# Tuning a nanobody against a STAS domain

The nanobody in this series covers a patch of helices and loops on a STAS domain-containing protein from Actinomycetota. The loops offer a tryptophan and several acidic side chains, while the helices mix greasy residues with glutamine and arginine.

Target sequence: MVDFHDEPPFLRCSGDEDRTTQSRRRRALSRALRARGELVVDLSELAWADASLMLDLMMVARRLRQVGHGMVLRGAQPQIARLIELVGLHRLPGVRVEPAPA

Starting nanobody: EVQLVESGGGLVQAGGSLRLFCAASGFTVSDYGIAWLRQAPGKRREWVAQIEADGETHYAKSVKDRFTISRDNAKNTVSLQMNSLKPEDTAIYFCAKQSAGRIGGRGSWGQGTQVTVSS

This is the structural model for those sequences.
């Protein structure tokens, strides 16, 4: 599931997110595209994802950057953190990954 | 065609052990991250463990030090050794392939392999 909250901009990703769920997250992502500040993406409850979620987040990050806003990736478990690295989401301008706990 | 087939599940008493197997066809397991996930009735699917292409392993906190993921490249399989099993480990276990490419990979959505831990 992907849910968007405004003020402050916050996108929560949970459960399984792949191509079969892509249409279900479209509304939340559309709202995130219009965020008026830095978007926090909470990945702490995301158990599994494929590249489709990552590509969607990359598109959001690029659009937010065009209007001067960043994206913060928070709480990714190891399997999600690896997927972020494999697709290069962490390398996009304006994207920050919060460090793993010590 | 890419396929992952889970096996090795069963009924075991608390404190016991089981070894699960993930047999891959259509790709080489050592080229990808391979994960185990589990789902108990009425609960969300939970990530359990992953072995990376380079052999690095990671575990969910709830199973660390009790479960061991390993890979047999000759048999093109990944296994999960589960020790000190608890009733809360009762679930259907699935394996999945992680892919960075244009197409994300997931293991079998099929039946998985049932693990039942009795007290």
């Amino acid at each position: 599931m992907v849910d968007f909250h405004d003020e402050p901009p916050f996108l929560r990703c949970s459960g399984d997110e792949d191509r079969t769920t892509q249409s279900r997250r479209r509304r939340a992502l559309s709202r995130a595209l219009r965020a008026r500040g830095e978007l926090v993406v909470d990945l702490s409850e995301l158990a599994w994802a494929d590249a489709s979620l990552m590509l969607d987040l990359m598109m959001v990050a690029r659009r937010l950057r065009q209007v001067g806003h960043g994206m913060v990736l928070r709480g990714a478990q190891p399997q999600i953190a690896r997927l972020i690295e494999l697709v290069g989401l962490h390398r996009l301008p304006g994207v920050r990954v919060e460090p793993a706990p010590a | 065609e890419v396929q992952l087939v889970e096996s090795g599940g069963g009924l075991v008493q608390a404190g016991g052990s089981l070894r699960l197997f993930c047999a891959a066809s259509g790709f080489t397991v050592s080229d990808y991250g391979i994960a185990w996930l589990r789902q108990a009735p009425g609960k969300r699917r939970e990530w359990v463990a992953q072995i990376e292409a380079d052999g690095e392993t990671h575990y969910a906190k709830s199973v660390k030090d009790r479960f061991t993921i390993s890979r047999d490249n000759a048999k093109n399989t990944v296994s999960l050794q589960m020790n000190s099993l608890k009733p809360e480990d009762t679930a259907i276990y699935f394996c999945a392939k992680q892919s960075a490419g244009r197409i994300g990979g997931r293991g079998s959505w099929g039946q998985g392999t049932q693990v039942t831990v009795s007290s």

On the target, that tryptophan is W48, and one helical stretch presents P78, Q79, R82, L83, L86 and V87. Residues are numbered sequentially along each chain, without an antibody numbering scheme.

All structures and binding effects here are computed predictions, with nothing measured at the bench. Each design is made from, and compared with, the best one so far, called the working design.

## Q98V

In the binder's CDR3 loop, Q98 rests against target W48, L83 and L86 and hydrogen bonds to the backbone of target Q79. Can valine take its place?

Predicted affinity falls sharply, and no reliable binding pose emerges. Valine is shorter and cannot make that hydrogen bond, which may explain the loss.

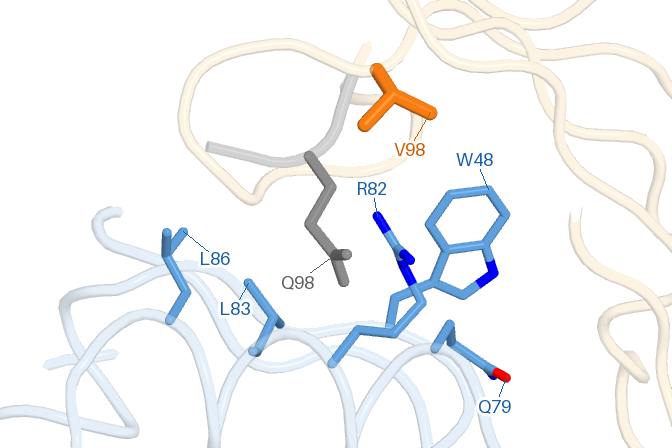
Q98V, with the old side chain in gray, the new in orange, and target W48, Q79, R82, L83 and L86 in blue. Dashes in these pictures mark polar contacts in a single prediction; only those that persist from model to model count as bonds in the text.

## R106F

Binder R106, also in CDR3, only grazes target D18 and W48. What happens with phenylalanine there?

The design comes out behind in the prediction, with an uncertain pose. Arginine's charge may suit this acidic neighborhood even without close contact.

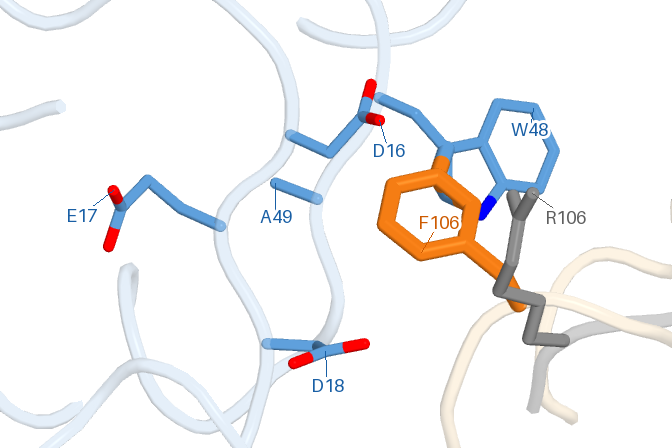
R106F near target D16, D18 and W48.

## E52N

E52, in the binder's CDR2, lies against target R82 and forms a salt bridge with it. How does neutral asparagine compare?

Predicted affinity rises, and E52N enters the working design. N52 still touches target R82, without the salt bridge. The contacts do not explain the gain, though a neutral amide may cost less to pull out of water.

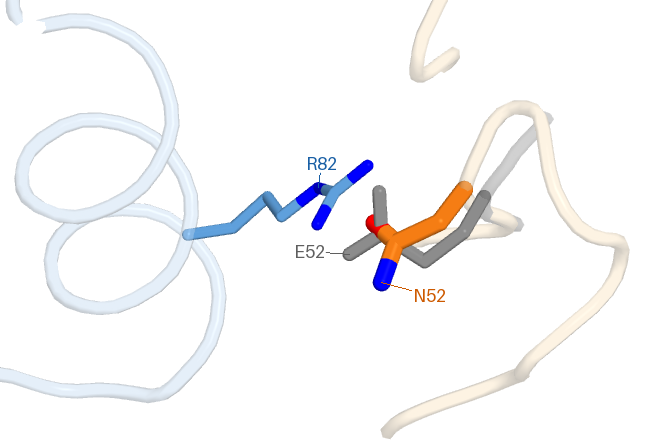
E52N beside target R82.

## R106W

Binder R106 now has no consistent contact with the target. Does tryptophan suit the spot?

Predicted affinity is much lower, and the binder has no dependable placement. Both aromatic swaps here lose ground, perhaps through lost charge or an altered loop shape.

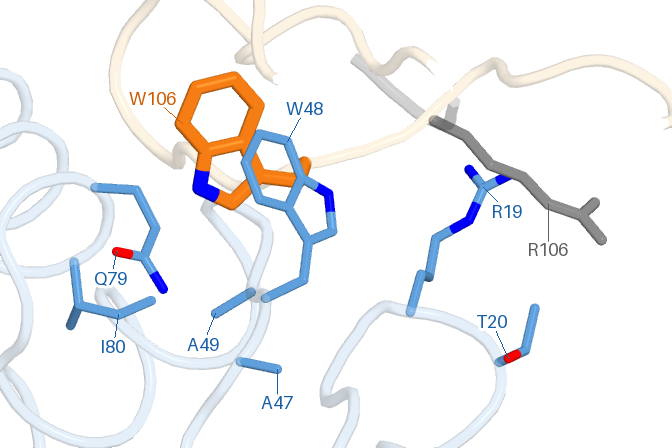
R106W laid onto the earlier design's pose, near target R19, W48 and Q79.

## A96K

A96, at the base of the binder's CDR3, touches target W48. What does a long, charged lysine do there?

Predicted affinity is about level, so the working design keeps alanine. K96 also touches target W48, possibly using the hydrocarbon part of its side chain.

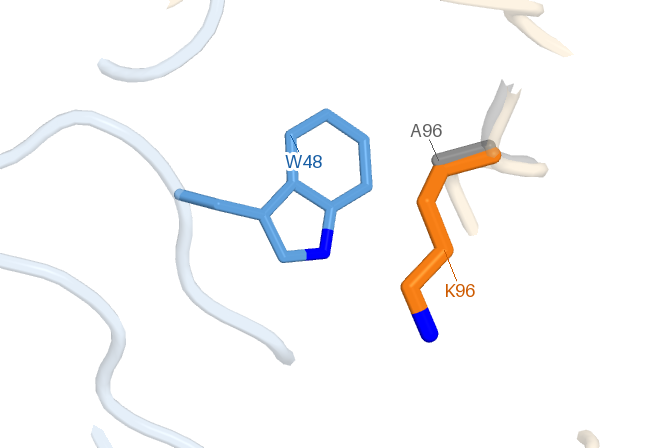
A96K beside target W48.

## Q98D

Binder Q98 still meets target W48, L83, L86 and the Q79 backbone. Can aspartate, another polar residue, fill the role?

This design comes out far behind in the prediction and has no trustworthy pose. Aspartate lacks glutamine's hydrogen bond donor and probably brings an unwelcome charge among greasy residues.

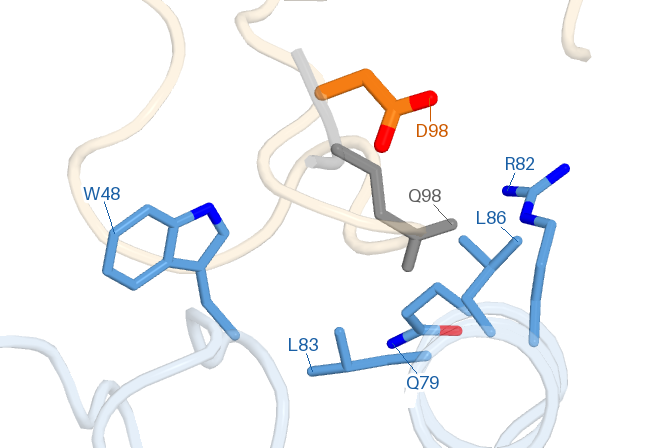
Q98D among target W48, Q79, L83 and L86.

## Q98W

What if tryptophan replaces binder Q98, offering a broad ring to its neighbors, target W48, L83 and L86?

Predicted affinity falls steeply, leaving the pose unresolved. The ring is likely too bulky to fit as glutamine does.

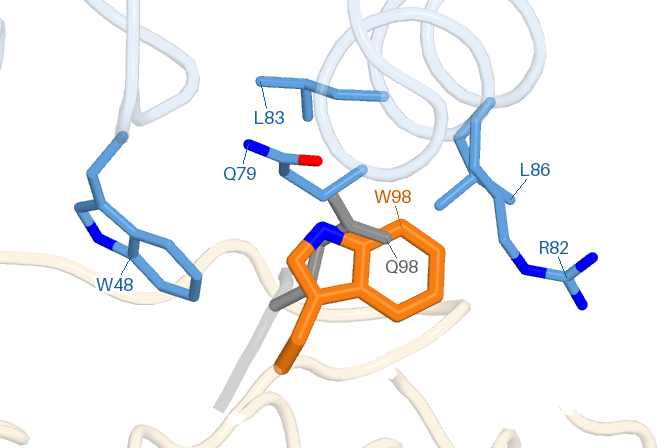
Q98W with target W48, Q79, L83 and L86.

## Q50K

Q50, in the binder's CDR2, leans on target Q79. Can lysine, similarly flexible but charged, stand in?

Predicted affinity is far lower, with no convincing complex. One plausible cause is the cost of burying a charge, especially near target R82.

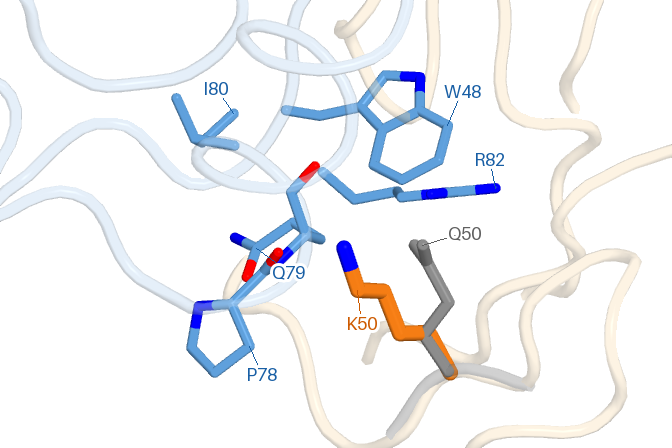
Q50K laid onto the earlier design's pose, near target P78, Q79 and R82.

## Q50H

Histidine keeps binder position 50 polar. How does it fare where glutamine meets target Q79?

It comes out well behind in the prediction, and its placement is uncertain. A rigid ring may be unable to follow glutamine's shape.

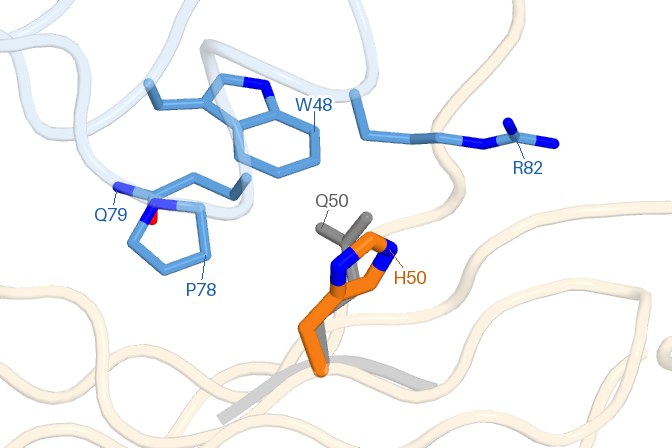
Q50H near target W48, P78, Q79 and R82.

## Q50L and A100V

Binder Q50 touches target Q79, while A100 in CDR3 touches target L86. What if both become greasier, as leucine and valine?

Predicted affinity is lower. L50 keeps target Q79, and V100 reaches target V87 as well as L86. In the binder's framework, R44 gains a hydrogen bond to target S14 and W47 meets target Q77, but binder Q98 loses target L83. That loss may outweigh the additions, though neither swap can be blamed alone.

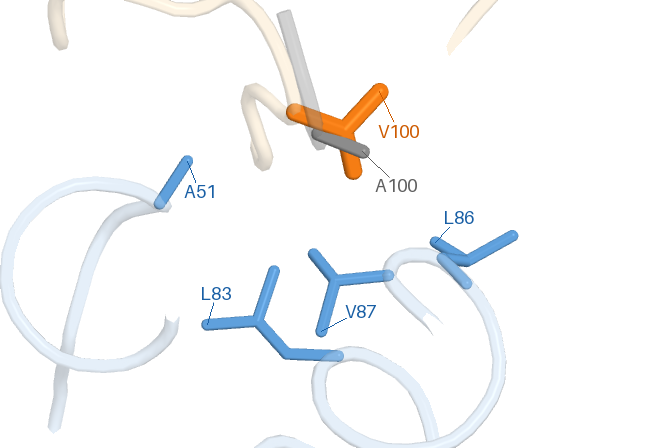
A100V near target A51, L83, L86 and V87.

## Q50M and N52Y

In CDR2, Q50 and N52 rest on target Q79 and R82 respectively. Do methionine and tyrosine serve in their places?

Predicted affinity falls a long way, and no clear pose forms. Lost amides or added bulk could be responsible, but the paired swaps cannot be separated.

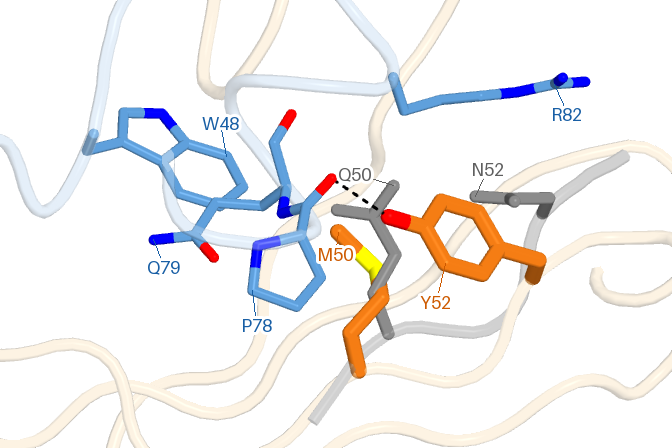
Q50M and N52Y with target P78, Q79 and R82.

## A100Y

What does tyrosine do in place of binder A100, whose methyl group touches target L86?

The design comes out behind in the prediction. Y100 still touches target L86, and binder R44 gains a hydrogen bond to target S14. The ring finds no new partner, but the contacts give no clear cause for the decline.

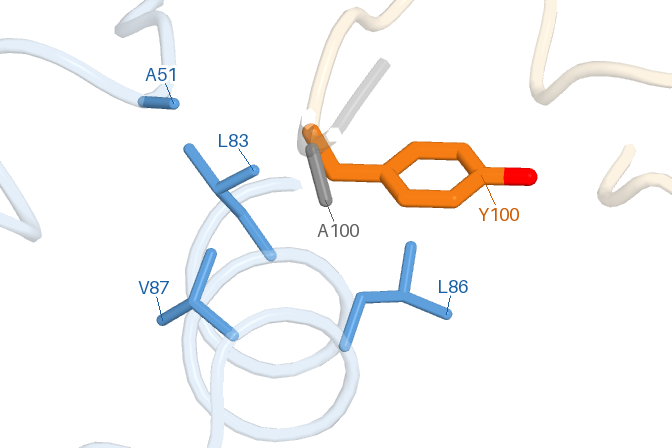
A100Y near target L83, L86 and V87.

## Q50Y

Binder Q50 sits against target Q79. How does the larger tyrosine do here?

Predicted affinity is much lower. Y50 spreads across target P78, Q79 and R82, while binder N52 loses target R82 and binder Q98 loses target L83. The ring seems to make its contacts at its neighbors' expense.

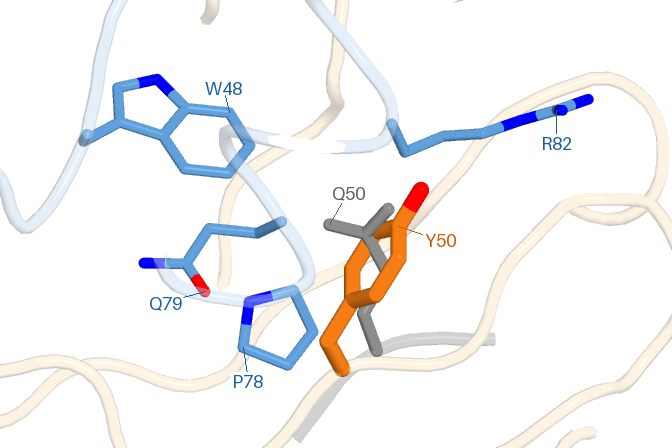
Q50Y with target W48, P78, Q79 and R82.

## G101S

G101, in the binder's CDR3, just brushes target A51. What comes of giving it serine's small side chain?

Predicted affinity is higher, and G101S joins the working design. S101 remains only lightly in touch with target A51, but neighboring binder R102 now lies against target L55. Serine is less flexible than glycine and may steady the loop in a useful shape.

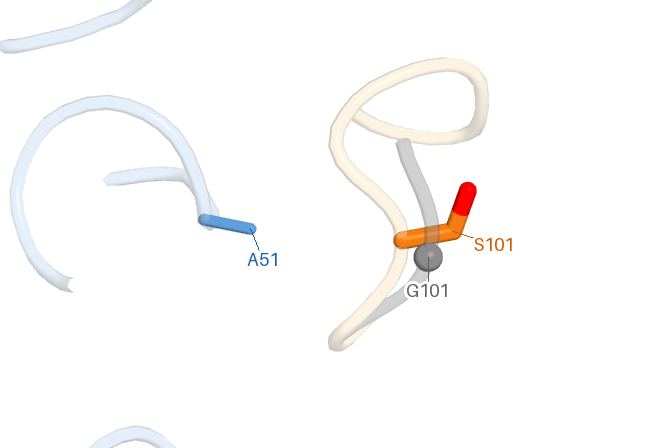
G101S beside target A51.

## N52S

Binder N52 rests against target R82. Is the smaller serine interchangeable with it?

Predicted affinity falls heavily. S52 makes no lasting contact with the target, which suggests it is too short to reach the arginine.

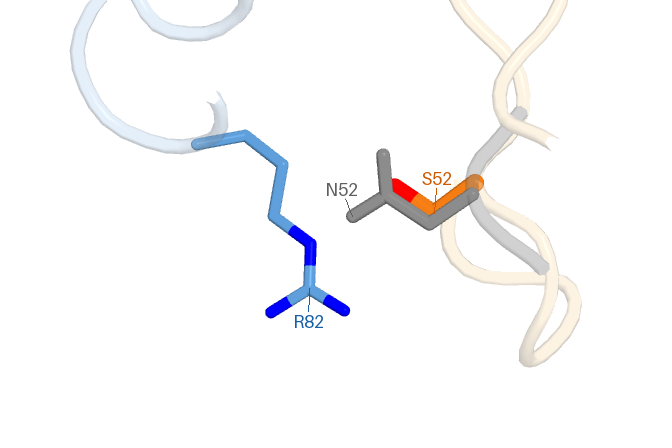
N52S and target R82.

## Q98Y and G107N

Binder Q98 now contacts target R82 along with W48, L83, L86 and the Q79 backbone, while G107 in CDR3 skims target D18 and T20. What follows from tyrosine at 98 and asparagine at 107?

The pair comes out far behind in the prediction, without a credible pose. The other swaps at 98 make tyrosine the likelier cause, although G107N is never tested alone.

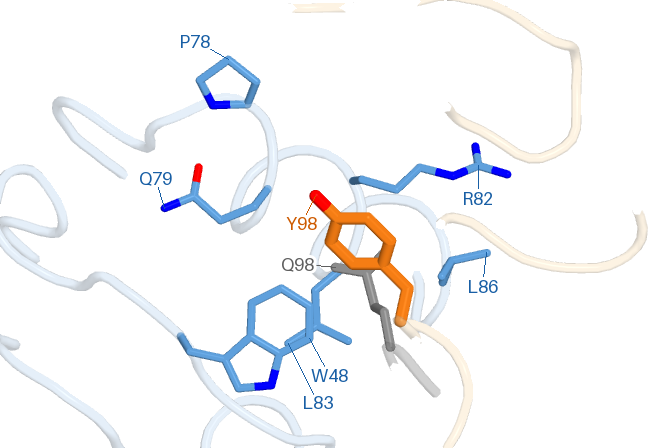
Q98Y among target W48, Q79, R82, L83 and L86.

## R102P and G107S

In CDR3, R102 lies on target L55, and G107 lightly touches target D18 and T20. How do proline at 102 and serine at 107 change things?

Predicted affinity rises, and the working design takes both swaps. P102 nestles against target A51, S52 and L55, and its backbone hydrogen bonds to target R19. S107 only grazes target D18. Proline's rigid ring may hold the loop against the helix, though the gain belongs to the pair.

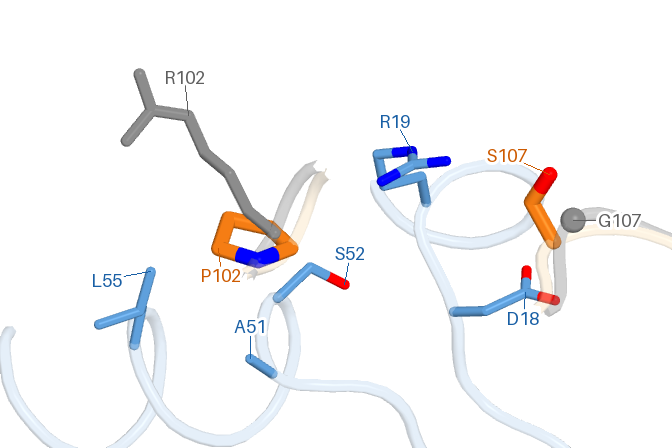
R102P and G107S with target D18, R19, A51, S52 and L55.

## Q98A

Binder Q98 retains target W48, R82, L83, L86 and its bond to the Q79 backbone. With the revised CDR3, is alanine enough?

Predicted affinity is far lower. A98 touches only target W48, so the missing hydrogen bond and helix contacts probably account for the drop.

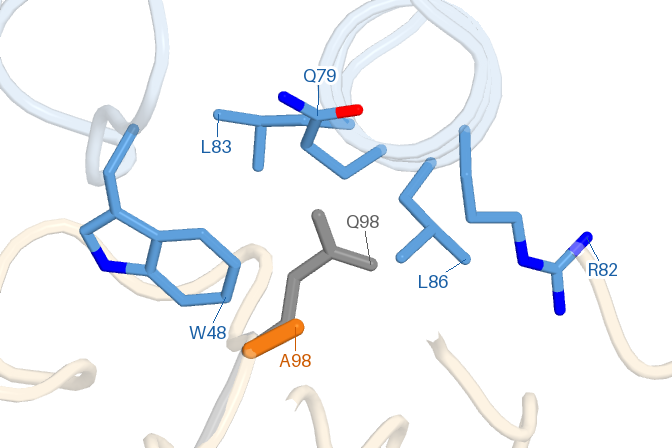
Q98A with target W48, Q79, R82, L83 and L86.

## Q98V in the revised loop

How does valine fare in this working design, where binder Q98 bridges target W48 and the helix from Q79 to L86?

It comes out far behind in the prediction. V98 touches target W48 and R82 but gives up both leucines and the backbone bond. Binder W47 gains a hydrogen bond to target Q79, while binder N52 loses target R82. Valine apparently lacks the reach and polar tip this site needs.

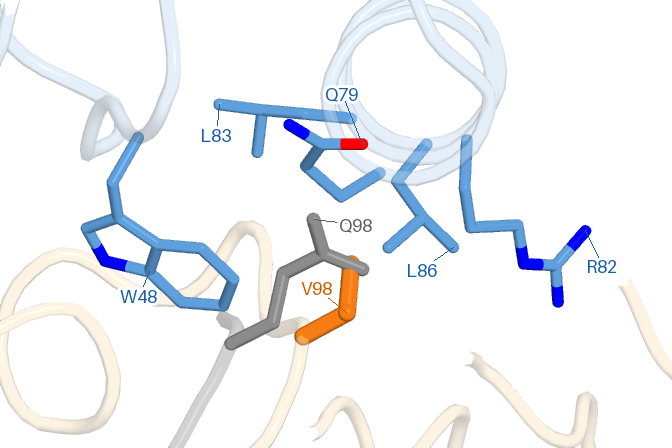
Q98V among target W48, Q79, R82, L83 and L86.

## What this target wants from a binder

The best design carries E52N, G101S, R102P and G107S. Its predicted affinity is far higher than the starting nanobody's, and its interface is modelled with confidence.

Final sequence: EVQLVESGGGLVQAGGSLRLFCAASGFTVSDYGIAWLRQAPGKRREWVAQINADGETHYAKSVKDRFTISRDNAKNTVSLQMNSLKPEDTAIYFCAKQSASPIGGRSSWGQGTQVTVSS

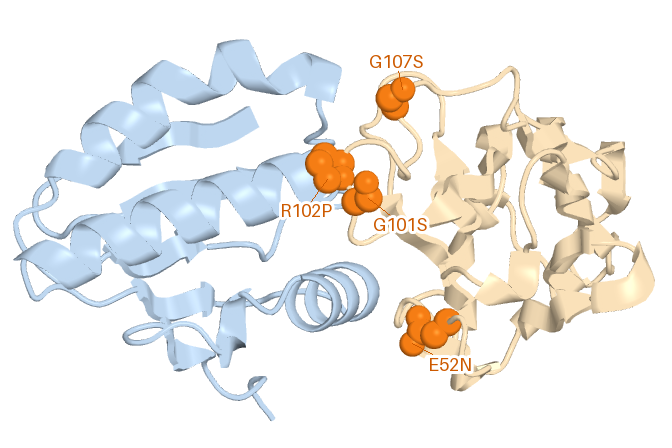
The whole final complex, with the target in pale blue, the binder in pale orange and side chains that differ from the start as orange spheres.

The predictions favor a binder that surrounds target W48, here with its own A35, L37, A96, Q98 and W109. Binder W47 and H58 cover target P78, and binder R45 forms a salt bridge with target D16. Among these binder positions only 96 and 98 are varied. Position 96 accepts alanine or lysine, whereas 98 strongly prefers glutamine, which can both lie against greasy residues and bond to the backbone of target Q79.

In CDR2, the predictions favor neutral amides: glutamine at 50 against target Q79, and asparagine at 52 against target R82. In CDR3, they favor a small alanine at 100 by target L86, serine at 101, and proline at 102 against target A51, S52 and L55, accompanied by serine at 107.

The predictions argue against replacing binder Q98 or Q50, shortening N52 to serine, or putting aromatic rings in place of A100 or R106. Added contacts alone are a poor guide, since designs that gain them while disturbing Q98 have lower predicted affinity.